# A Nanobody Interface on a Brachyury-like Protein from *Centruroides*

The most distinctive feature of this site is a phenylalanine in a loop, which follows two arginines and a methionine. An aromatic ring and two positive charges therefore lie within a few residues of each other, and a binder must satisfy both. The target is a brachyury-like protein from the scorpion genus *Centruroides*. Brachyury belongs to the T-box family of transcription factors.

Target sequence: MNSENNSIENNLVDSELWKTFHFQNNKMILTKAGRRMFPVVRLRIKCLDPNSMYNVALVFVSIDKHKWRYMNGFWFTSGPAEPQPSQDDQMTYIHPESPNFGSHLMSKDISFSKVKLTDKCNKTNGIVLNSLHKYKTKIVIEEVRPGCANRAVATIDFSITTFYAVTAYQSAVTA

The binder was a nanobody, a single antibody domain that contacts its target mainly through three loops, CDR1 to CDR3.

Starting nanobody sequence: EVQLVESGGGLVQAGGSLRLSCVASGIFDDEYLRAWYRQPPGNERDWVATIEDGQAVYADSVKGRFTVSRDNAKNTLYLQMNSLEPEDTATYYCWDVDNDIWGQGTLVTVSS

Structure prediction before any mutation:
Amino acid sequence: MNSENNSIENNLVDSELWKTFHFQNNKMILTKAGRRMFPVVRLRIKCLDPNSMYNVALVFVSIDKHKWRYMNGFWFTSGPAEPQPSQDDQMTYIHPESPNFGSHLMSKDISFSKVKLTDKCNKTNGIVLNSLHKYKTKIVIEEVRPGCANRAVATIDFSITTFYAVTAYQSAVTA
Amino acid sequence: EVQLVESGGGLVQAGGSLRLSCVASGIFDDEYLRAWYRQPPGNERDWVATIEDGQAVYADSVKGRFTVSRDNAKNTLYLQMNSLEPEDTATYYCWDVDNDIWGQGTLVTVSS
């Protein structure tokens, strides 16, 4: 609860872009093969120990217990949420440069441009989401220590990354 | 290999117009070109405009002055820039989000 909301938004690259999409009821397209996100989650990481090793992961979080529908320019709840189609570990995308030294991770923007979103449960390369449901993202950073369990370092919750997951067909109908 | 080539930059007086093009080679059809960014001298790269499925979204600083469009038959993304201001001076980049590929950029200089 003692999160630094202003600090969190300052760490999100392209926050103006995300705010623009957020205020237009942001949508992310799901495809059978997996569709990359736009906007892309990109962040600047600070305050790591340069000599320690870390994993950086993007986690998708179901926001509410509702399925949604789009009618006459507005989103409405249409019933209880469907069961999440994948396990919790399948809702997490570990950044490909993980694990890495804090010095490396702090030297540049960390971009989750390669994550793909799908509605097909048997896809192993993508994050499986329910269409017509709302999600947000958060960043989880863990220290990796040889011979030890990973140690949680930070969780950064991005409220402006809220989106409705939609199929390509649903995206065209809601345009 | 996918390559992006921006063109159409140059020197223009305030109030003028330019049309930028971004041509892609070796492209996957439906998601290959989506966004224009710009990098003012000495500053970070900022988002300008995005187009996806025929729907365009603009940064507040360019809304009403810039128009993004796409010609899929030519694998080309366009940025029509009208009513240019000195603050629009930047290197403009196109970004293929799906392949995480940037073009080399095209310089736009707006003189007062």

Residues are numbered sequentially along each chain as shown, not by an antibody scheme. The distinctive phenylalanine is F38, preceded by R35, R36 and M37. Beside this loop lie the strand residues K27 and I29. Two helical patches complete the site: one around L17, T20 and F21, the other around A168, S171 and A172.

In the starting model, binder T50 and V97 lay against target F38, and W47 and V57 covered the patch around L17, T20 and F21. Binder E52 formed a salt bridge with target R35. The structures and effects described here are all computed expectations from a prediction model, not measurements, and real binding may differ.

Each mutant is compared with the parent, the best design up to that point.

## CDR2 position 53, facing I29 and the A168–A172 helix

The first mutant combined the swaps D53Q, in CDR2, and W95Q, in CDR3. Predicted binding was essentially unchanged, and the parent was kept. D53 had only grazed target I29, whereas Q53 hydrogen-bonded to S171 and to the backbone of A168 and A172. Q95 lost the slight contacts of W95 with target F38, V40 and R42, and binder Y37 lost its hydrogen bond to D14. These gains and losses may have offset each other.

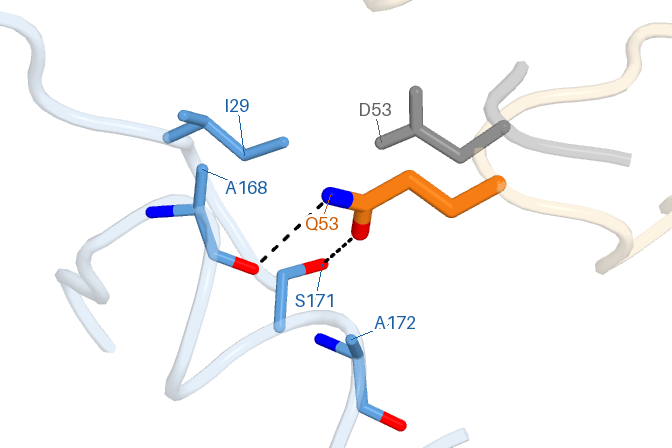
Close-up of D53Q with target residues I29, A168, S171 and A172; the old side chain is gray, the new one orange and the target's residues blue. Throughout, dashed lines are the polar contacts of just the one model drawn; the text counts only contacts that most of the models share.

The second mutant carried a single swap at the same position, D53F. It was predicted to improve binding and became the new parent. F53 rested against target I29 and A168, where D53 had made only marginal contact. An aromatic side chain probably suits this largely nonpolar surface better than a charged one. Elsewhere, binder D98 exchanged a backbone hydrogen bond to R36 for a salt bridge with R35.

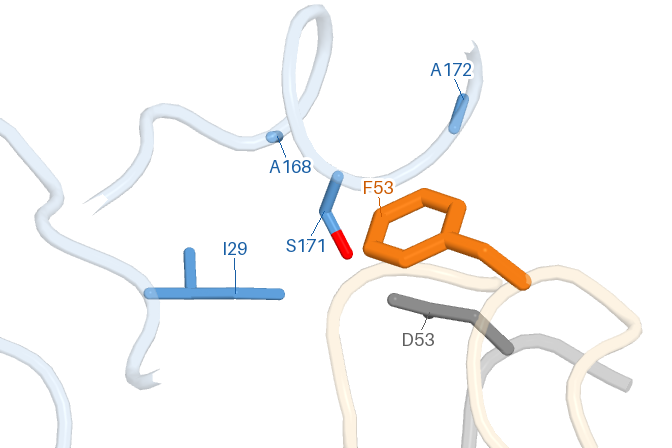
Close-up of D53F with target residues I29, A168, S171 and A172.

## The arginine loop and F38

Y58D, at the end of CDR2, was paired with D98R, in CDR3. The pair was predicted to be damaging, so the parent stayed. Position 58 touched target T20 only lightly before and after. At position 98, the salt bridge with target R35 disappeared, and the new arginine sat close to R36, a residue of like charge, although its backbone hydrogen-bonded there. The binder also shifted on the target. Charge repulsion is a likely contributor, but the two swaps were not separated.

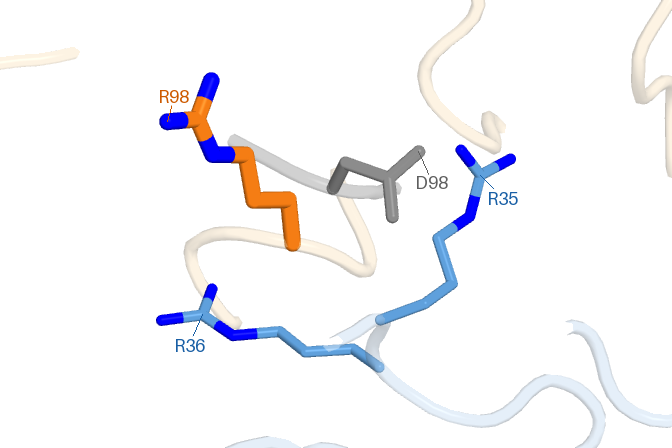
Close-up of D98R with target residues R35 and R36.

The swaps L33K, in CDR1, and E52R, in CDR2, were then made together. A large predicted loss followed, and neither was carried forward. In the parent, L33 lay against target F38, while E52 touched I29 and formed a salt bridge with R35. The mutant had no reliable predicted placement, so its new contacts cannot be read. The pair put a charge beside an aromatic ring and a positive side chain opposite an arginine, either of which could plausibly be harmful.

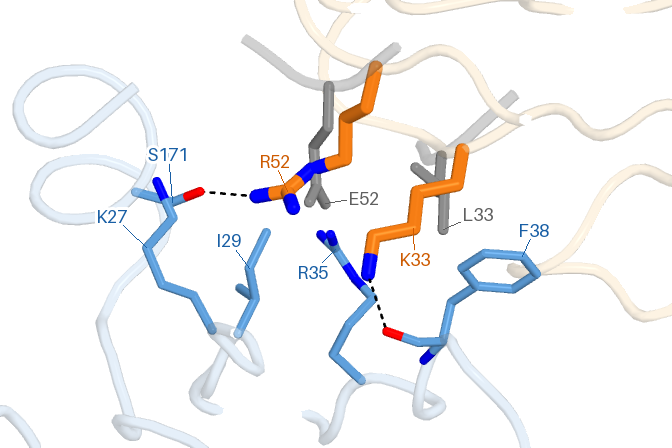
Close-up of E52R and L33K with target residues K27, I29, R35, F38 and S171.

D100H, near the end of CDR3, was tested alone. This swap was predicted to weaken binding, and the parent was retained. The local contacts suggested otherwise: D100 had only brushed target R36, whereas H100 hydrogen-bonded to R36 and reached S113. Against that, binder L33 lost its contact with F38, and binder R34 came close to R35, a residue of like charge. Those changes may have outweighed the local gain.

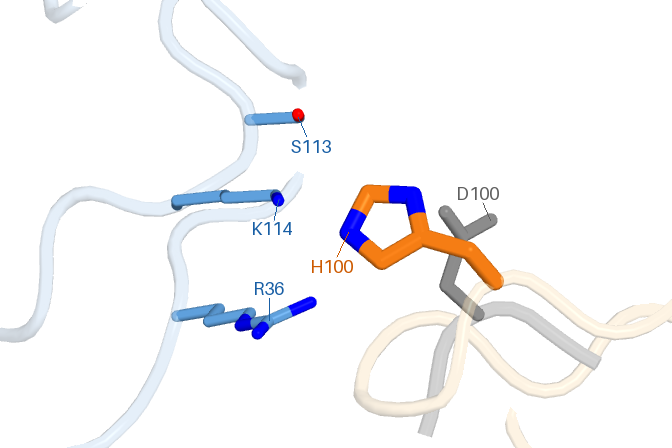
Close-up of D100H with target residues R36, S113 and K114.

Y32F, in CDR1, was combined with T50I, in CDR2. Together they were predicted to be severely damaging, and the parent remained in place. Y32 had made slight contact with target R35, and T50 had lain against F38. Both swaps removed a hydroxyl group, but the model could not place the mutant with confidence. The contacts therefore do not show which change mattered, or why.

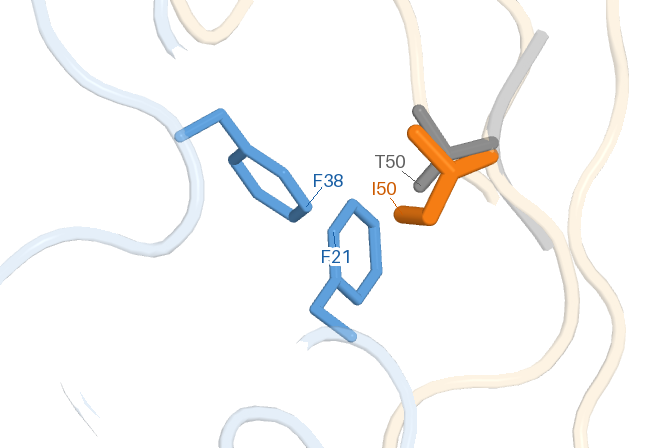
Close-up of T50I with target residues F21 and F38.

## Between the CDR2 tip and CDR3

F53G removed the aromatic side chain at position 53. Predicted binding was reduced, and the swap was dropped. F53 had covered target I29 and A168; G53 kept only light contact with S171, A172 and A175. Binder Q55 also lost its contact with A175. The simplest inference is that glycine, with no side chain, left this nonpolar surface largely uncovered.

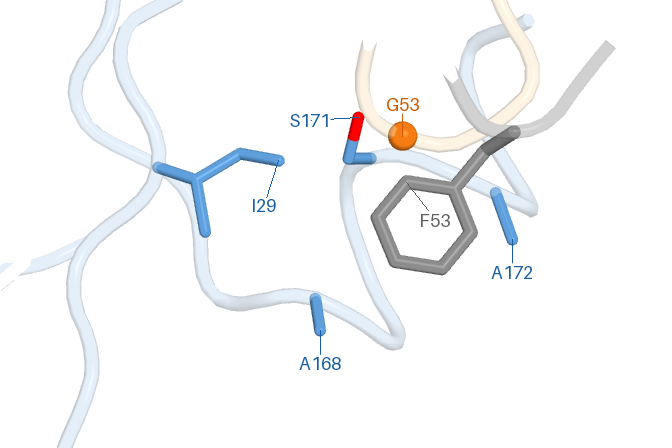
Close-up of F53G with target residues I29, A168, S171 and A172.

Two CDR3 swaps, V97N and D100H, were made in one mutant. The pair was predicted to strengthen binding and became the new parent. N97 stayed against target F38, as V97 had, and its side chain added a hydrogen bond to the backbone of M37. H100 lay against R36 and S113. Because D100H alone had been predicted to be damaging in the same parent, V97N appears to account for the difference, at least alongside H100. A polar side chain able to reach the M37 backbone is a plausible reason.

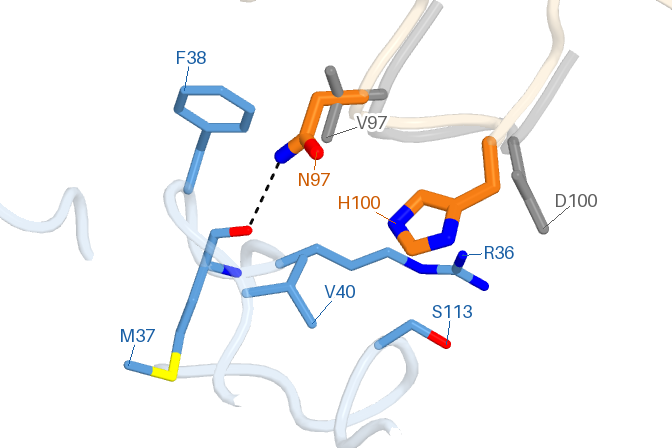
Close-up of V97N and D100H with target residues R36, M37, F38, V40 and S113.

N97W then tested a large aromatic side chain at the same CDR3 position. It was predicted to impair binding greatly, and N97 was kept. The parent's hydrogen bond to the M37 backbone and its contact with F38 could not be traced in the mutant, which had no dependable predicted pose. Tryptophan is much bulkier than asparagine, so a lack of room is a reasonable, though unproven, explanation.

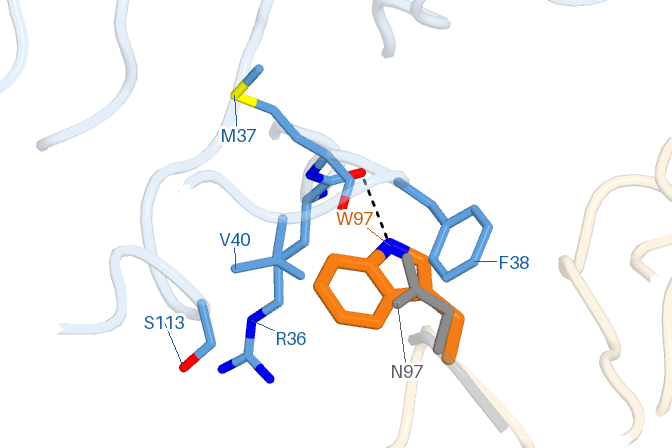
Close-up of N97W with target residues R36, M37, F38, V40 and S113.

G54F, in CDR2, accompanied D98N, in CDR3. The result was a plain predicted loss, and the parent was unchanged. Position 54 had no lasting contact with the target before or after, even with a phenylalanine there. N98 only skimmed target R36, and the salt bridge between D98 and R35 was gone. Loss of the negative charge is the likelier cause, although G54F was not tested separately.

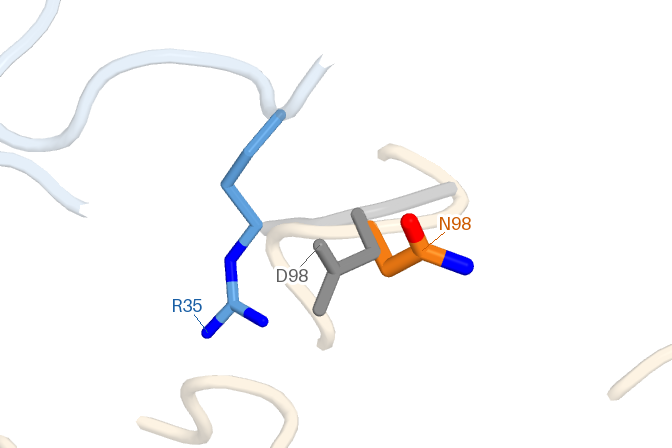
Close-up of D98N with target residue R35.

F53R and D98S changed both CDR2 and CDR3. Predicted binding was reduced sharply, and neither swap was kept. F53 had by then spread over target I29, A168, S171 and A172, but R53 made only faint contact with A168 and S171. S98 could not preserve the salt bridge with R35. H100 gained a hydrogen bond to the backbone of S113, which evidently did not compensate. Losing the aromatic surface and the negative charge together may explain the size of the drop, but their shares are unknown.

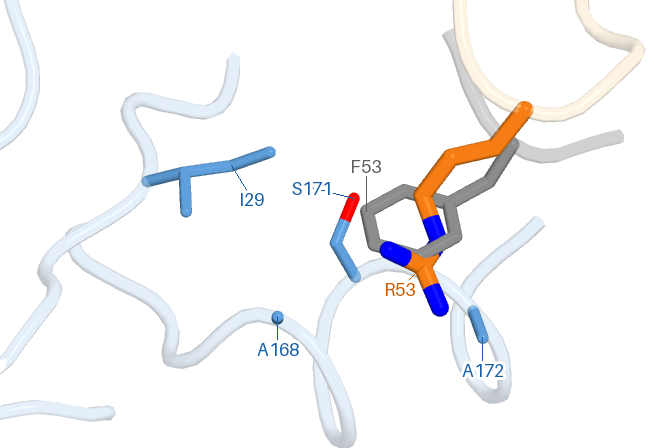
Close-up of F53R with target residues I29, A168, S171 and A172.

## CDR1 over F38 and R35

L33Q was a single swap in CDR1. It was predicted to be highly damaging, and L33 was retained. Q33 still lay against target F38, and binder D98 even gained contact with R35, so the contact pattern alone does not account for the drop. Glutamine is polar where leucine is not, and the cost of placing it beside an aromatic ring is one possible reason.

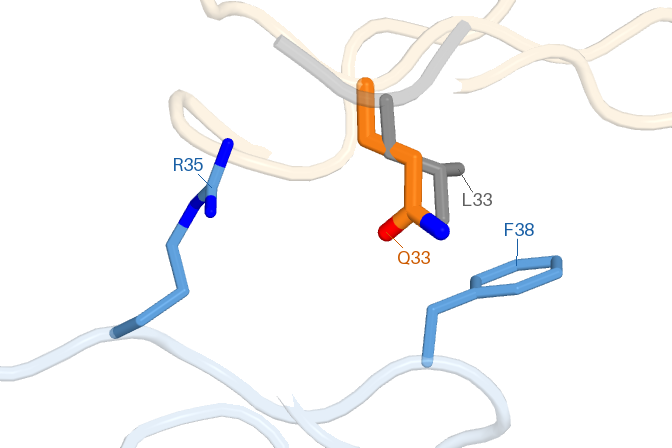
Close-up of L33Q with target residues R35 and F38.

E31R, in CDR1, was joined by E52V, in CDR2. The pair was predicted to be tolerated but brought no improvement, so the parent stood. Position 31 kept its hydrogen bond to target R35, which is made by the binder's backbone and so need not depend on the side chain. V52 lost the salt bridge with R35 and most of the contact with I29, while D98 gained contact with R35. The E52 salt bridge may therefore be dispensable, unless E31R masked its loss.

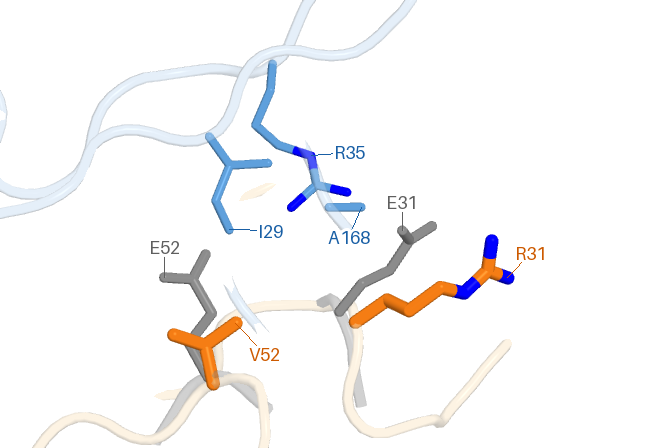
Close-up of E31R and E52V with target residues I29, R35 and A168.

L33M and N97I altered the two binder positions that flank F38 from CDR1 and CDR3. A severe predicted loss resulted, and both parent residues were kept. L33 had rested on F38; N97 had done the same while hydrogen-bonding to the M37 backbone. No trustworthy pose was obtained for the mutant. Isoleucine cannot make that side-chain hydrogen bond, which may have contributed, but the effect of methionine cannot be judged separately.

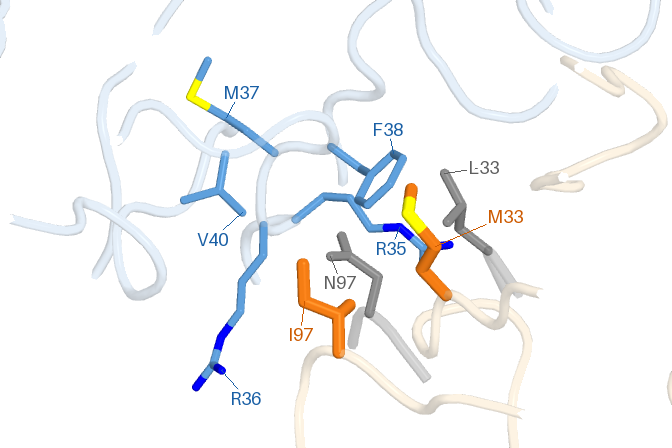
Close-up of N97I and L33M with target residues R35, R36, M37, F38 and V40.

## The CDR2 edge near F21 and its neighbors

G54D and V57F were introduced together in CDR2. This mutant was predicted to be advantageous and became the new parent. F57 kept the contact V57 had made with target F21 and extended it to Q24, whereas D54 merely touched A175. The larger aromatic side chain at 57 is the more visible source of the gain, but no mutant separated it from G54D. Binder D60 now lay close to E16, a like charge that did not prevent the improvement.

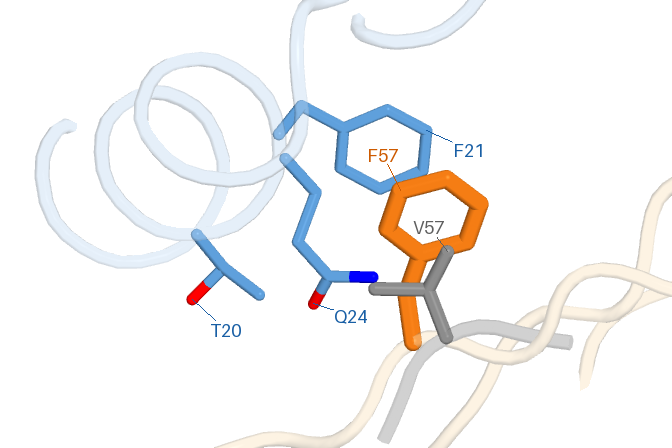
Close-up of V57F with target residues T20, F21 and Q24.

D54L, in CDR2, was combined with N97V, in CDR3. Binding was predicted to be weakened severely, and the parent was kept. L54 gained contact with target A172, but V97 lost the contact N97 had made with F38. The binder moved, and with that L33 left F38, D98 lost its salt bridge with R35, and H100 separated from R36. New bonds from D30 to R35 and from E31 to R36 did not make up for this. Loss of the polar side chain at 97 may have contributed, though D54L remains a possible cause.

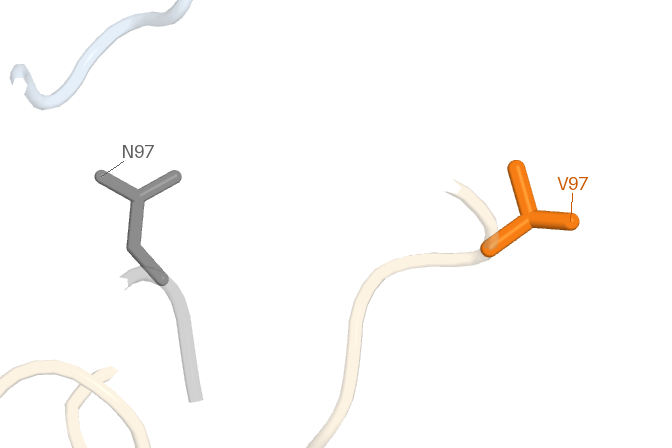
N97V, with the old binder laid onto the new pose; no target residue is close enough to be drawn.

Y32D, in CDR1, and F53W, in CDR2, formed another pair. It was predicted to be strongly damaging, and F53 and Y32 remained. W53 hydrogen-bonded to target S171 and lay against S171, A172 and A175, but lost A168. D32 gave up the slight contact with R35, and binder Q55 lost its hydrogen bond to K27. With so much contact retained at position 53, the contacts do not clearly explain so large a drop.

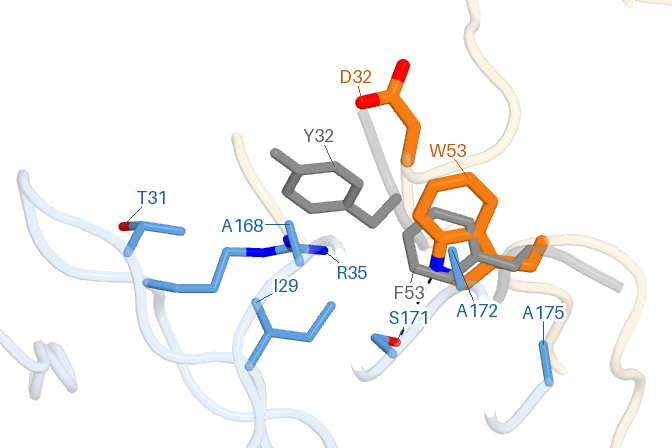
Close-up of F53W and Y32D with target residues I29, T31, R35, A168, S171, A172 and A175.

L33Y, in CDR1, was made with Y58F, in CDR2. The outcome was a large predicted loss, and the parent was retained. Y33 touched both I29 and F38 on the target, more than L33 had, while position 58 still only grazed T20. Around them, E52 lost its salt bridge with R35, F53 its contact with A168, and W47 its contact with F21. The larger side chain at 33 may have disturbed its neighbors, but Y58F was never tested alone.

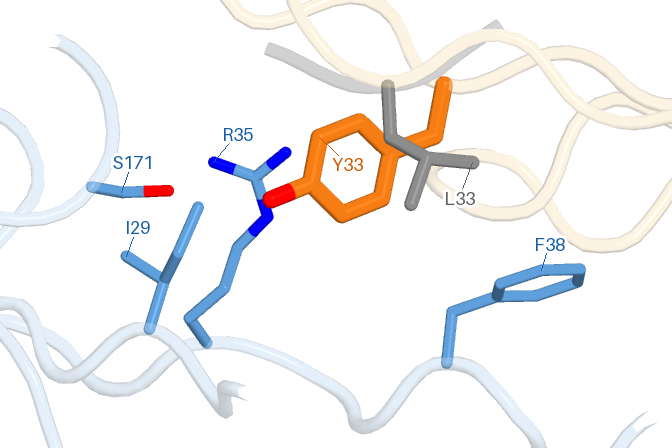
Close-up of L33Y with target residues I29, R35, F38 and S171.

## The resulting interface

The best design was the mutant that introduced G54D and V57F. Relative to the start it carried D53F, G54D, V57F, V97N and D100H, and its predicted binding was greatly improved.

Final nanobody sequence: EVQLVESGGGLVQAGGSLRLSCVASGIFDDEYLRAWYRQPPGNERDWVATIEFDQAFYADSVKGRFTVSRDNAKNTLYLQMNSLEPEDTATYYCWDNDNHIWGQGTLVTVSS

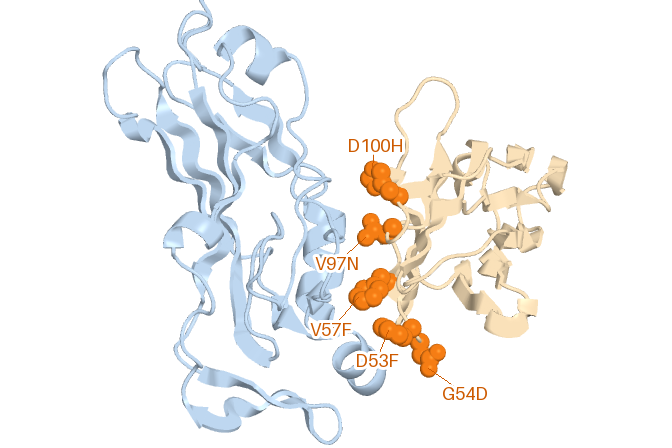
The whole final complex, with the target in pale blue, the binder in pale orange and the side chains that differ from the start shown as orange spheres.

## What this target wants from a binder

The predictions favor a nonpolar center around F38, with negative charge facing the arginines. At binder position 33, leucine was best: lysine, glutamine, methionine and tyrosine all accompanied large predicted losses, though only glutamine was tested alone. Contact with F38 was not sufficient, since glutamine and tyrosine both kept it.

Position 53 favored phenylalanine against I29, A168, S171 and A172. Aspartate and glycine were worse in single swaps; arginine and tryptophan also failed, but in pairs. Position 57 probably benefits from an aromatic side chain reaching F21 and Q24, with the caveat that G54D came with it.

Position 97 favored asparagine. Tryptophan failed alone, and isoleucine and valine failed in pairs. The hydrogen bond to the M37 backbone is an appealing reason, but it was not among the contacts in the final model. Histidine at 100 was favorable only together with N97, a reminder that a swap's value can depend on its neighbors.

Facing R35, aspartate at 98 looked valuable: arginine, asparagine and serine each accompanied a loss, always with a second swap. The case for E52 is weaker, because valine was tolerated alongside E31R. The predictions therefore advise against adding positive charge near R35 and R36, placing polar or oversized side chains against F38, or uncovering the surface beside I29 and A168.